# Reshaping a minibinder for Gp6

The target is Gp6: MISAKFYVKGNQIVSYEFSGHALYDVIGQDIVCAAVSSLYVTITNELSHYICDEIDTDKVTLMMIDDKTDALTQALHNGCKAIQENYPDHVDVMLCQIKSS

The starting minibinder is: MSKSRAEYLKEIREAAERLREKIKKGDLKGAAEELLYVQGLFVELGRIAKSPSERRRYRRMAVNFVINVVKEAKEAEKANN

A model of the two together, with the target as the first chain:
Amino acid sequence: MISAKFYVKGNQIVSYEFSGHALYDVIGQDIVCAAVSSLYVTITNELSHYICDEIDTDKVTLMMIDDKTDALTQALHNGCKAIQENYPDHVDVMLCQIKSS
Amino acid sequence: MSKSRAEYLKEIREAAERLREKIKKGDLKGAAEELLYVQGLFVELGRIAKSPSERRRYRRMAVNFVINVVKEAKEAEKANN
Repeated sequence: MISAKFYVKGNQIVSYEFSGHALYDVIGQDIVCAAVSSLYVTITNELSHYICDEIDTDKVTLMMIDDKTDALTQALHNGCKAIQENYPDHVDVMLCQIKSS
Repeated sequence: MSKSRAEYLKEIREAAERLREKIKKGDLKGAAEELLYVQGLFVELGRIAKSPSERRRYRRMAVNFVINVVKEAKEAEKANN
């Protein structure tokens, strides 16, 4: 089970965290793991200038939010939802509202 | 020498064809390897893109490619069961 958690303030994704043993290639690669990993890498690479300088972890936090980050994080979220629709037992996509304060 | 846009796109088409064949054979591990290879090629296309608009186009193509692969894999799974 791959967990794709998106942290939201209002209508904007400000952080995301992907987890699951498949992301670490523990059991070996399968098509679902490759698909999720490919989306994650593609979008996160495009966000490189927005990512907070932090310890290398599975959680990505954006230091600022604008139309570019919204487009990219929505693409990632919607792509993961599309994968989940085909493989609901393999991917769990969550939106977690957080308080502004 | 770095590859051109046309060369990257040709490699993507060839890898996509191999990926589709592997899905039909039930070789989902091999298909996953091709998918990761293709995503690397899209990253390179983004790096050599001449404009933000072109970079956005390659990102959209990469995302759509992943989604279509997942759909094809699911359909092949149903056909083989």

All structures and effects on binding described here come from computation, not from experiment.

## Tyrosine at position 73

What does tyrosine in place of the binder's Ala73 do? It is predicted to diminish binding sharply. The alanine, on helix 3, rests against target Ile31. Tyrosine also reaches target Val32 and Tyr87, but binder Ala32 loses its hold on target Ile31, suggesting that the ring crowds this corner. The starting sequence remains the working design.

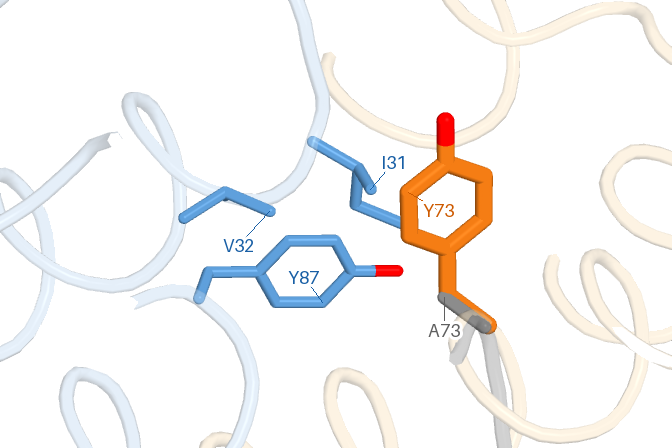
Tyrosine (orange) in place of Ala73 (gray), with target Ile31, Val32 and Tyr87 in blue. Throughout, dashed lines are the polar contacts of just the one model drawn; the text follows the consensus of the predictions, so the two can differ.

## Leucine at position 74

How does leucine fare in place of Lys74, also on helix 3? Predicted binding diminishes greatly. Leucine keeps the lysine's packing against target Asn86 and Tyr87 and the backbone hydrogen bond to the latter. Binder Ala32 slips off target Asp30, which hardly explains so large a loss.

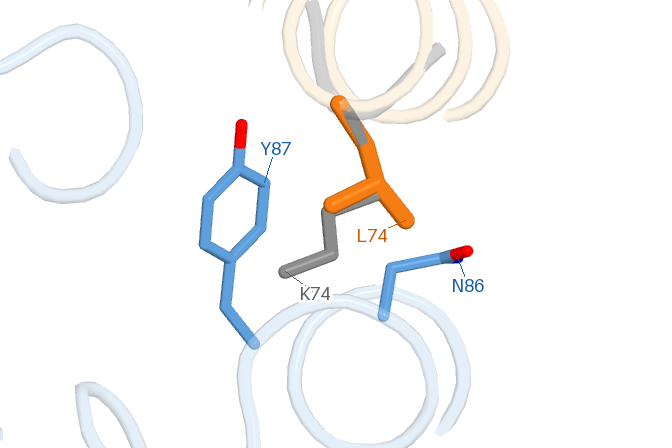
Leucine in place of Lys74, with target Asn86 and Tyr87.

## Serine at 71, leucine at 73, glycine at 77

What if helix 3 carries serine in place of Lys71, leucine in place of Ala73 and glycine in place of Glu77? Binding is expected to diminish severely, and the variant cannot be placed reliably on Gp6. Leucine may crowd target Ile31 and glycine may loosen the helix, but their effects cannot be separated.

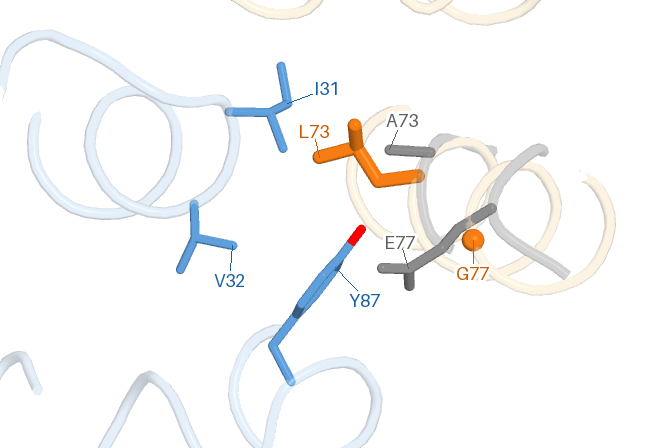
Leucine in place of Ala73 and glycine in place of Glu77, overlaid on the earlier pose with target Ile31, Val32 and Tyr87.

## Isoleucine at 35, lysine at 55, leucine at 74

What comes of isoleucine in place of Leu35, lysine in place of Arg55 and leucine in place of Lys74? Computed binding diminishes steeply, with no dependable bound structure. Binder Leu35, on helix 2, normally covers target Ala34 and Ala35, but the substitution at 74, already costly alone, could suffice to explain the result.

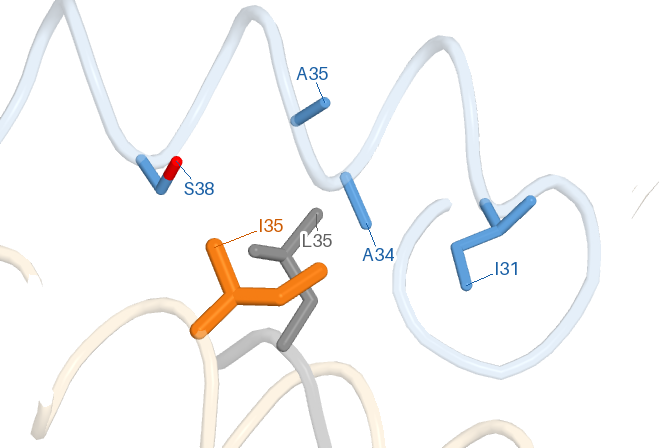
Isoleucine in place of Leu35, with target Ile31, Ala34, Ala35 and Ser38.

## Glutamate at position 69

How does helix 3 respond to glutamate in place of Val69? This is predicted to diminish binding greatly, leaving the binder's position uncertain. Valine lies against target Ile31, and a carboxylate there would probably give up water without finding a polar partner.

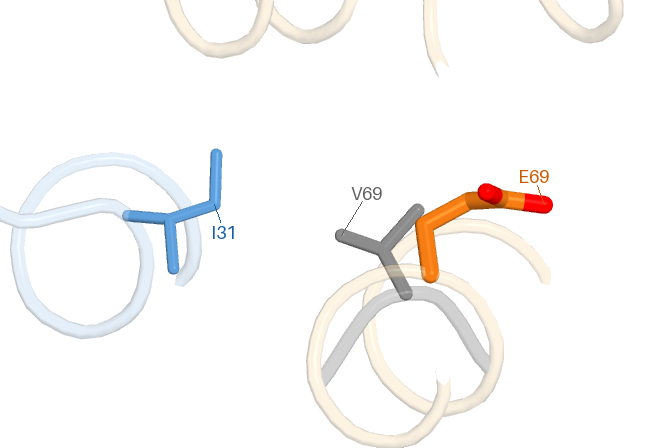
Glutamate in place of Val69, with target Ile31.

## Tryptophan at 35, phenylalanine at 36, proline at 77

What about tryptophan in place of Leu35, phenylalanine in place of Leu36 and proline in place of Glu77? Modelled binding diminishes sharply, and no convincing complex forms. Both leucines normally meet target Ala34. Larger rings may fit poorly there, or proline may disturb helix 3.

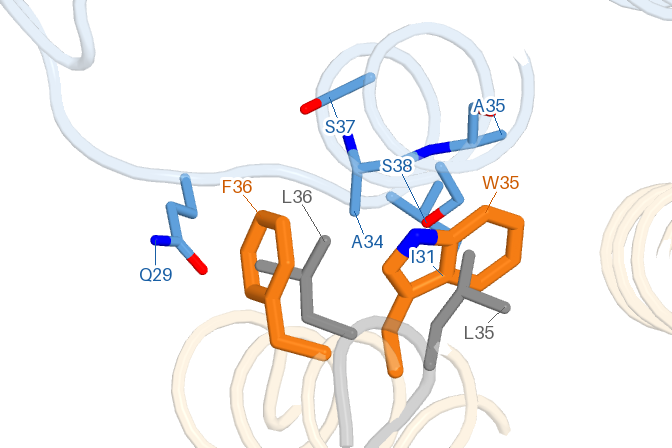
Tryptophan in place of Leu35 and phenylalanine in place of Leu36, overlaid on the earlier pose with target Ile31, Ala34, Ala35 and Ser38.

## Glycine at 31, methionine at 36, valine at 55

What follows from glycine in place of Ala31, methionine in place of Leu36 and valine in place of Arg55? Predicted binding is about the same, and the working design stands. Like their predecessors, glycine grazes target Ile31, methionine meets target Ala34 and valine meets target Glu46. A positive charge at binder position 55 appears dispensable.

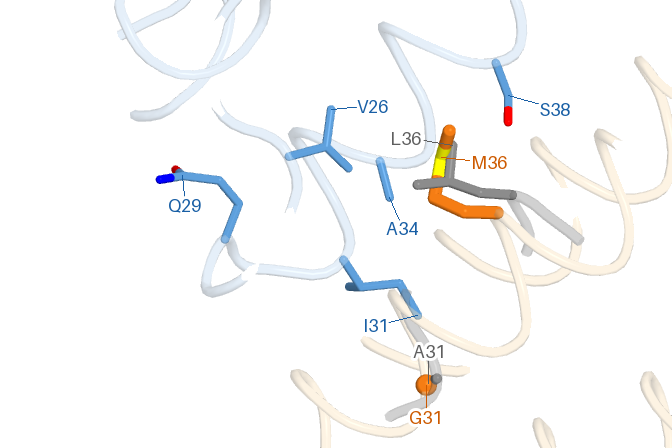
Methionine in place of Leu36 and glycine in place of Ala31, with target Val26, Ile31 and Ala34.

## Isoleucine at 28, arginine at 31, valine at 35

What if helix 2 takes isoleucine in place of Leu28, arginine in place of Ala31 and valine in place of Leu35? The variant is predicted to diminish binding heavily and has no trustworthy placement. Valine may be too short to cover target Ala34 and Ala35, or arginine too bulky beside target Ile31.

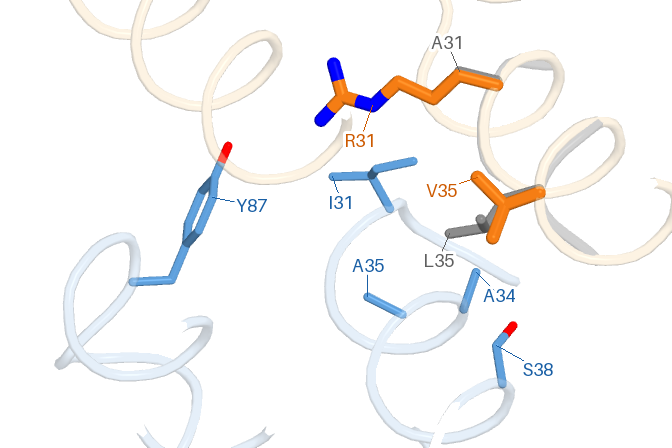
Valine in place of Leu35 and arginine in place of Ala31, overlaid on the earlier pose with target Ile31, Ala34 and Ala35.

## Isoleucine at position 32

What is the effect of isoleucine in place of Ala32 on helix 2? Binding is expected to diminish greatly. Alanine sits against target Asp30 and Ile31. Isoleucine spreads along the target from Ile27 to Ile31 and onto Ala34, which binder Leu36 no longer touches. The added bulk seems to wedge the surfaces apart, so more contact need not mean a better fit.

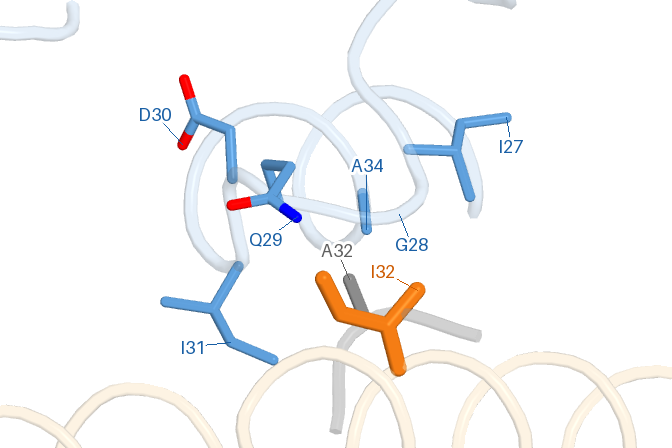
Isoleucine in place of Ala32, with target Ile27 through Ile31 and Ala34.

## Phenylalanine at position 62

What does phenylalanine in place of Ala62 on helix 3 do? It is predicted to boost binding and joins the working design. Alanine only brushes target Thr42, whereas the ring lies against both Ser38 and Thr42, probably filling spare room along the target helix. Elsewhere, binder Leu35 gains contact with target Ile31 as binder Ala73 draws away from it.

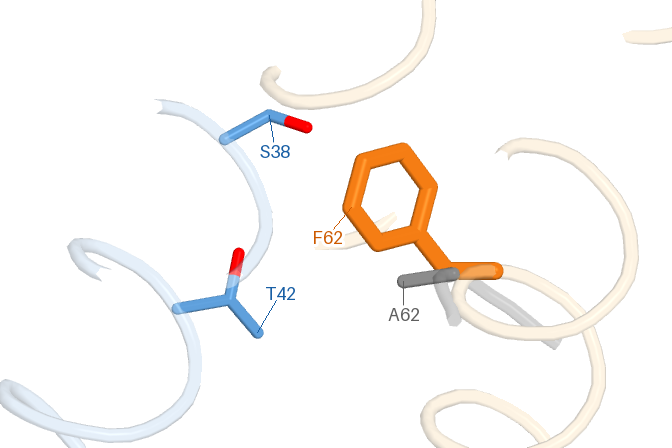
Phenylalanine in place of Ala62, with target Ser38 and Thr42.

## Arginines at 28 and 29, leucine at 46

How does helix 2 fare with arginine in place of Leu28, arginine in place of Lys29 and leucine in place of Gly46? Together they boost predicted binding, and all are carried forward.

Where Leu28 merely skimmed target Ile31, Arg28 forms a salt bridge with target Asp30 and a hydrogen bond to target Tyr87. Arg29, like the lysine, scarcely reaches target Gln29. Leu46 leans on target Glu46, where glycine had no lasting contact, and may also steady the helix. Binder Phe62 gains target Leu39, although binder Arg59 loses a salt bridge to target Glu46. No single substitution can take the credit.

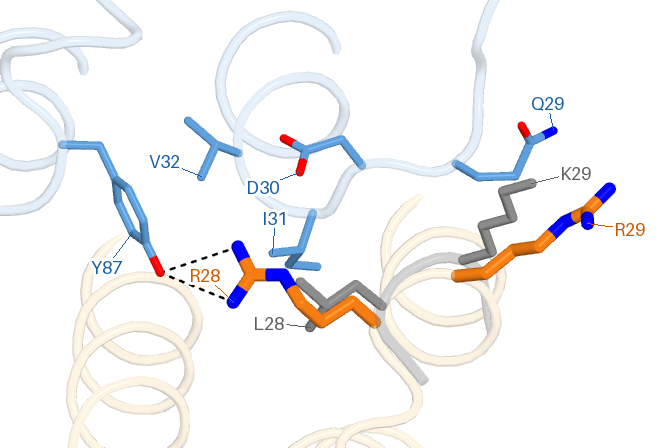
Arginines in place of Leu28 and Lys29, with target Gln29, Asp30, Ile31 and Tyr87.

## Aspartate at 28, proline at 39, methionine at 59

What happens with aspartate in place of Arg28, proline in place of Gln39 and methionine in place of Arg59? Computed binding diminishes severely. Aspartate loses the links to target Asp30 and Tyr87, and proline gives up glutamine's hydrogen bond to target Thr42 while probably straining helix 2. Methionine keeps target Leu72 and adds Ile43 and Glu46, evidently without compensating.

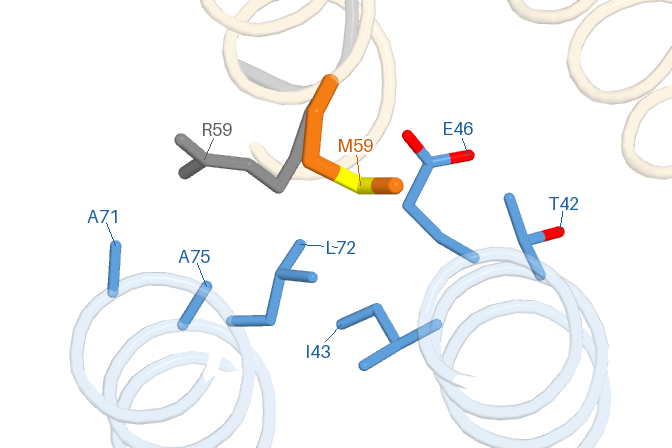
Methionine in place of Arg59, with target Ile43, Glu46 and Leu72.

## Tryptophan at 35, arginine at 71, aspartate at 77

What about tryptophan in place of Leu35, arginine in place of Lys71 and aspartate in place of Glu77? They are predicted to diminish binding sharply. Tryptophan adds a hydrogen bond to target Ser38 and aspartate one to target Tyr87, while Arg71 stays peripheral. However, binder Arg28 loses its polar links and binder Ala32 leaves target Ile31, perhaps displaced by the bulky indole.

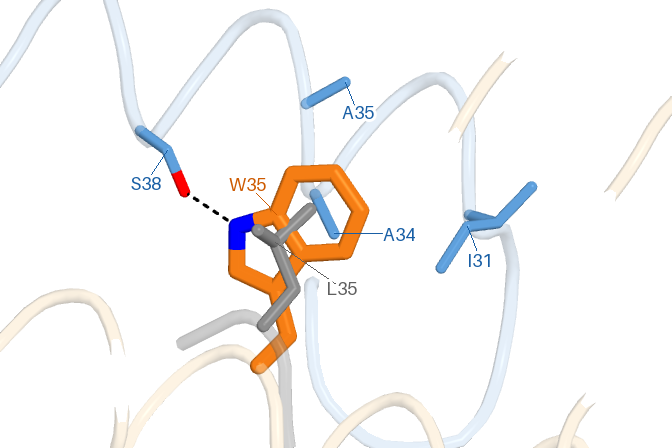
Tryptophan in place of Leu35, with target Ile31, Ala34, Ala35 and Ser38.

## Phenylalanine at position 36

How does phenylalanine in place of Leu36 behave alone? Predicted binding is essentially unchanged, so leucine stays. The ring keeps target Ala34 and adds Val26 and Ser37 without clear benefit. This hints that its companions caused the earlier loss, though the working design has since changed.

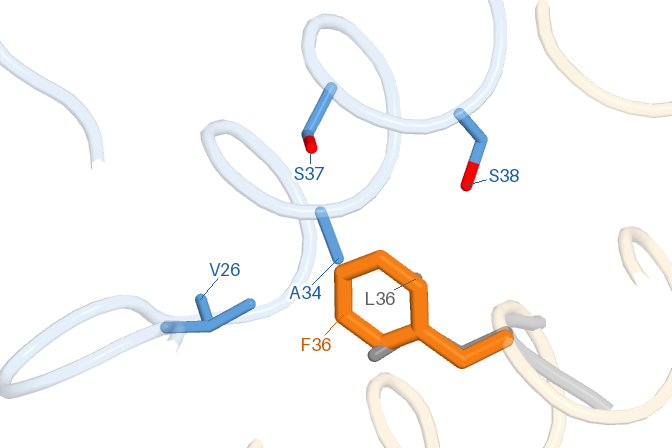
Phenylalanine in place of Leu36, with target Val26, Ala34, Ser37 and Ser38.

## Asparagine at 35, glutamate at 39, serine at 74

What results from asparagine in place of Leu35, glutamate in place of Gln39 and serine in place of Lys74? Modelled binding diminishes greatly, and no reliable arrangement emerges. Plausible causes include a polar amide facing target Ile31, Ala34 and Ala35, a new charge near target Ser38, and a shorter reach toward target Asn86 and Tyr87.

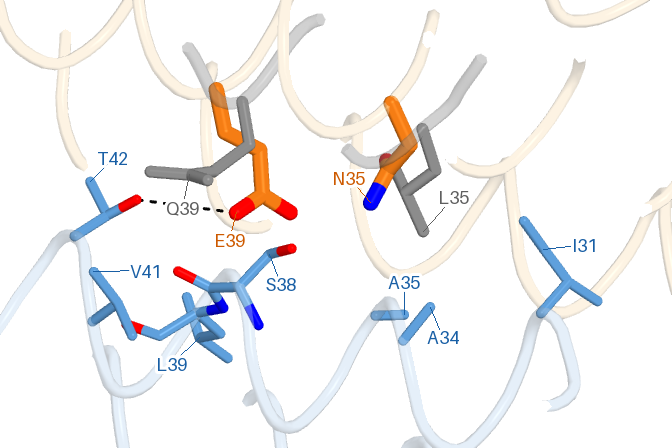
Glutamate in place of Gln39 and asparagine in place of Leu35, with target Ile31, Ala34, Ala35, Ser38 and Thr42.

## Asparagine at 28, glycine at 43, histidine at 55

What if the binder has asparagine in place of Arg28, glycine in place of Val43 and histidine in place of Arg55? Binding is expected to stay roughly level, and the variant is not kept. Asparagine and glycine make no lasting contact, while histidine hydrogen-bonds to target Glu46, which Arg55 only grazed. Either that offsets losing Arg28's links, or those links matter less than they appear to.

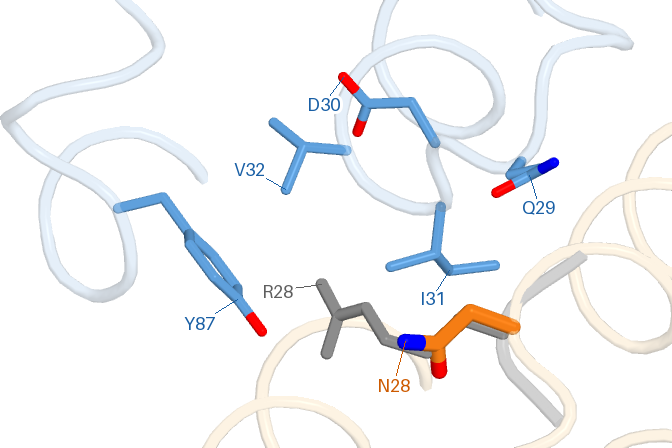
Asparagine in place of Arg28, with target Asp30, Ile31 and Tyr87.

## Phenylalanine at position 20

What does phenylalanine in place of Arg20 on helix 1 do? Computed binding hardly moves, and the working design keeps arginine. Neither side chain makes steady contact with Gp6, which probably explains the indifference.

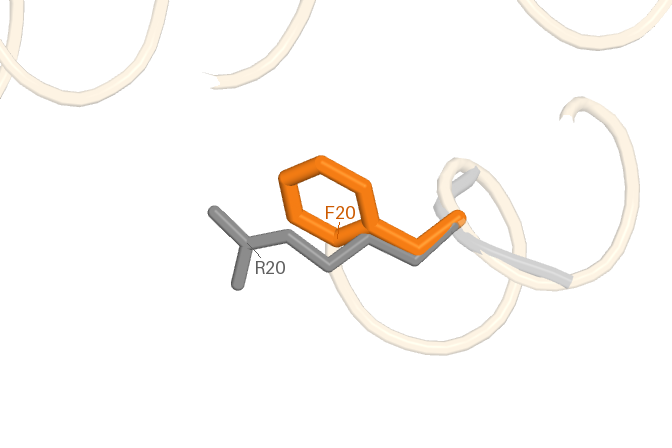
Phenylalanine in place of Arg20, with no target residue near enough to draw.

## Tyrosines at 62 and 73, valine at 77

How does helix 3 fare with tyrosine in place of Phe62, tyrosine in place of Ala73 and valine in place of Glu77? The combination is predicted to diminish binding steeply. Tyr62 retains the ring's packing and adds hydrogen bonds to target Ser38, while Val77 has no steady partner. Tyr73 again reaches target Val32 and Tyr87, binder Ala32 again leaves target Ile31, and binder Arg28 loses its links. Tyr73, costly alone, is the likelier cause, leaving the worth of Tyr62 unknown.

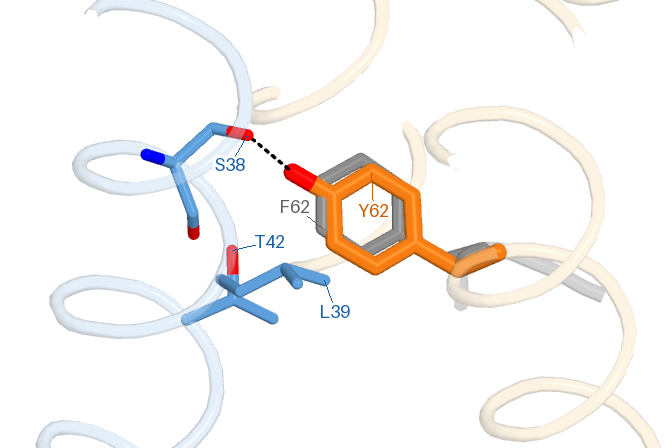
Tyrosine in place of Phe62, with target Ser38, Leu39 and Thr42.

## What Gp6 wants from a binder

The best design overall has arginine in place of both Leu28 and Lys29, leucine in place of Gly46 and phenylalanine in place of Ala62. Together these are predicted to boost binding greatly over the start, with a confidently modelled interface.

Its sequence is: MSKSRAEYLKEIREAAERLREKIKKGDRRGAAEELLYVQGLFVELLRIAKSPSERRRYRRMFVNFVINVVKEAKEAEKANN

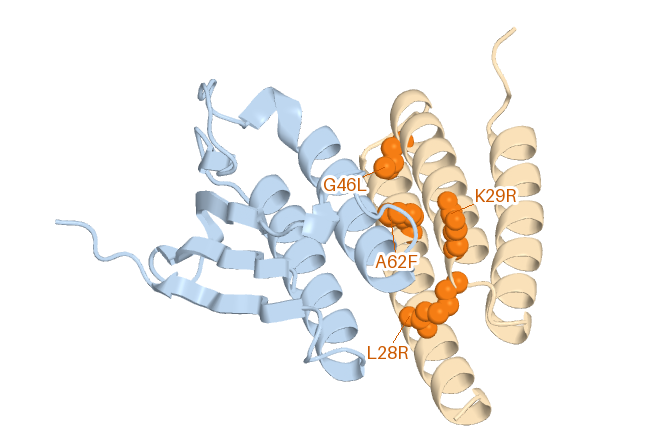
The final complex, with Gp6 in pale blue, the binder in pale orange and the side chains changed from the start as orange spheres.

The predictions favor a largely nonpolar face on binder helices 2 and 3. Its Ala32, Leu35 and Val69 surround target Ile31, while its Val63 and Val66 cover target Leu39. Binder Ile67 meets target Gly79 and Ala82, and binder Val70 and Lys74 meet target Asn86 and Tyr87. Phenylalanine at 62, against target Ser38, Leu39 and Thr42, is the only predicted gain traced to a single substitution. Arginine at 28 and 29 and leucine at 46 are favored as a group, and binder Gln39 supplies a hydrogen bond to target Thr42.

Binder positions 20, 36 and 55 appear tolerant. The predictions disfavor bulk at 32 and 73, a negative charge at 69 and leucine at 74. They also favor keeping Leu35 and avoiding proline in these helices, though that evidence comes only from combined substitutions. Extra contacts seem of little use when they disturb the close fit around target Ile31.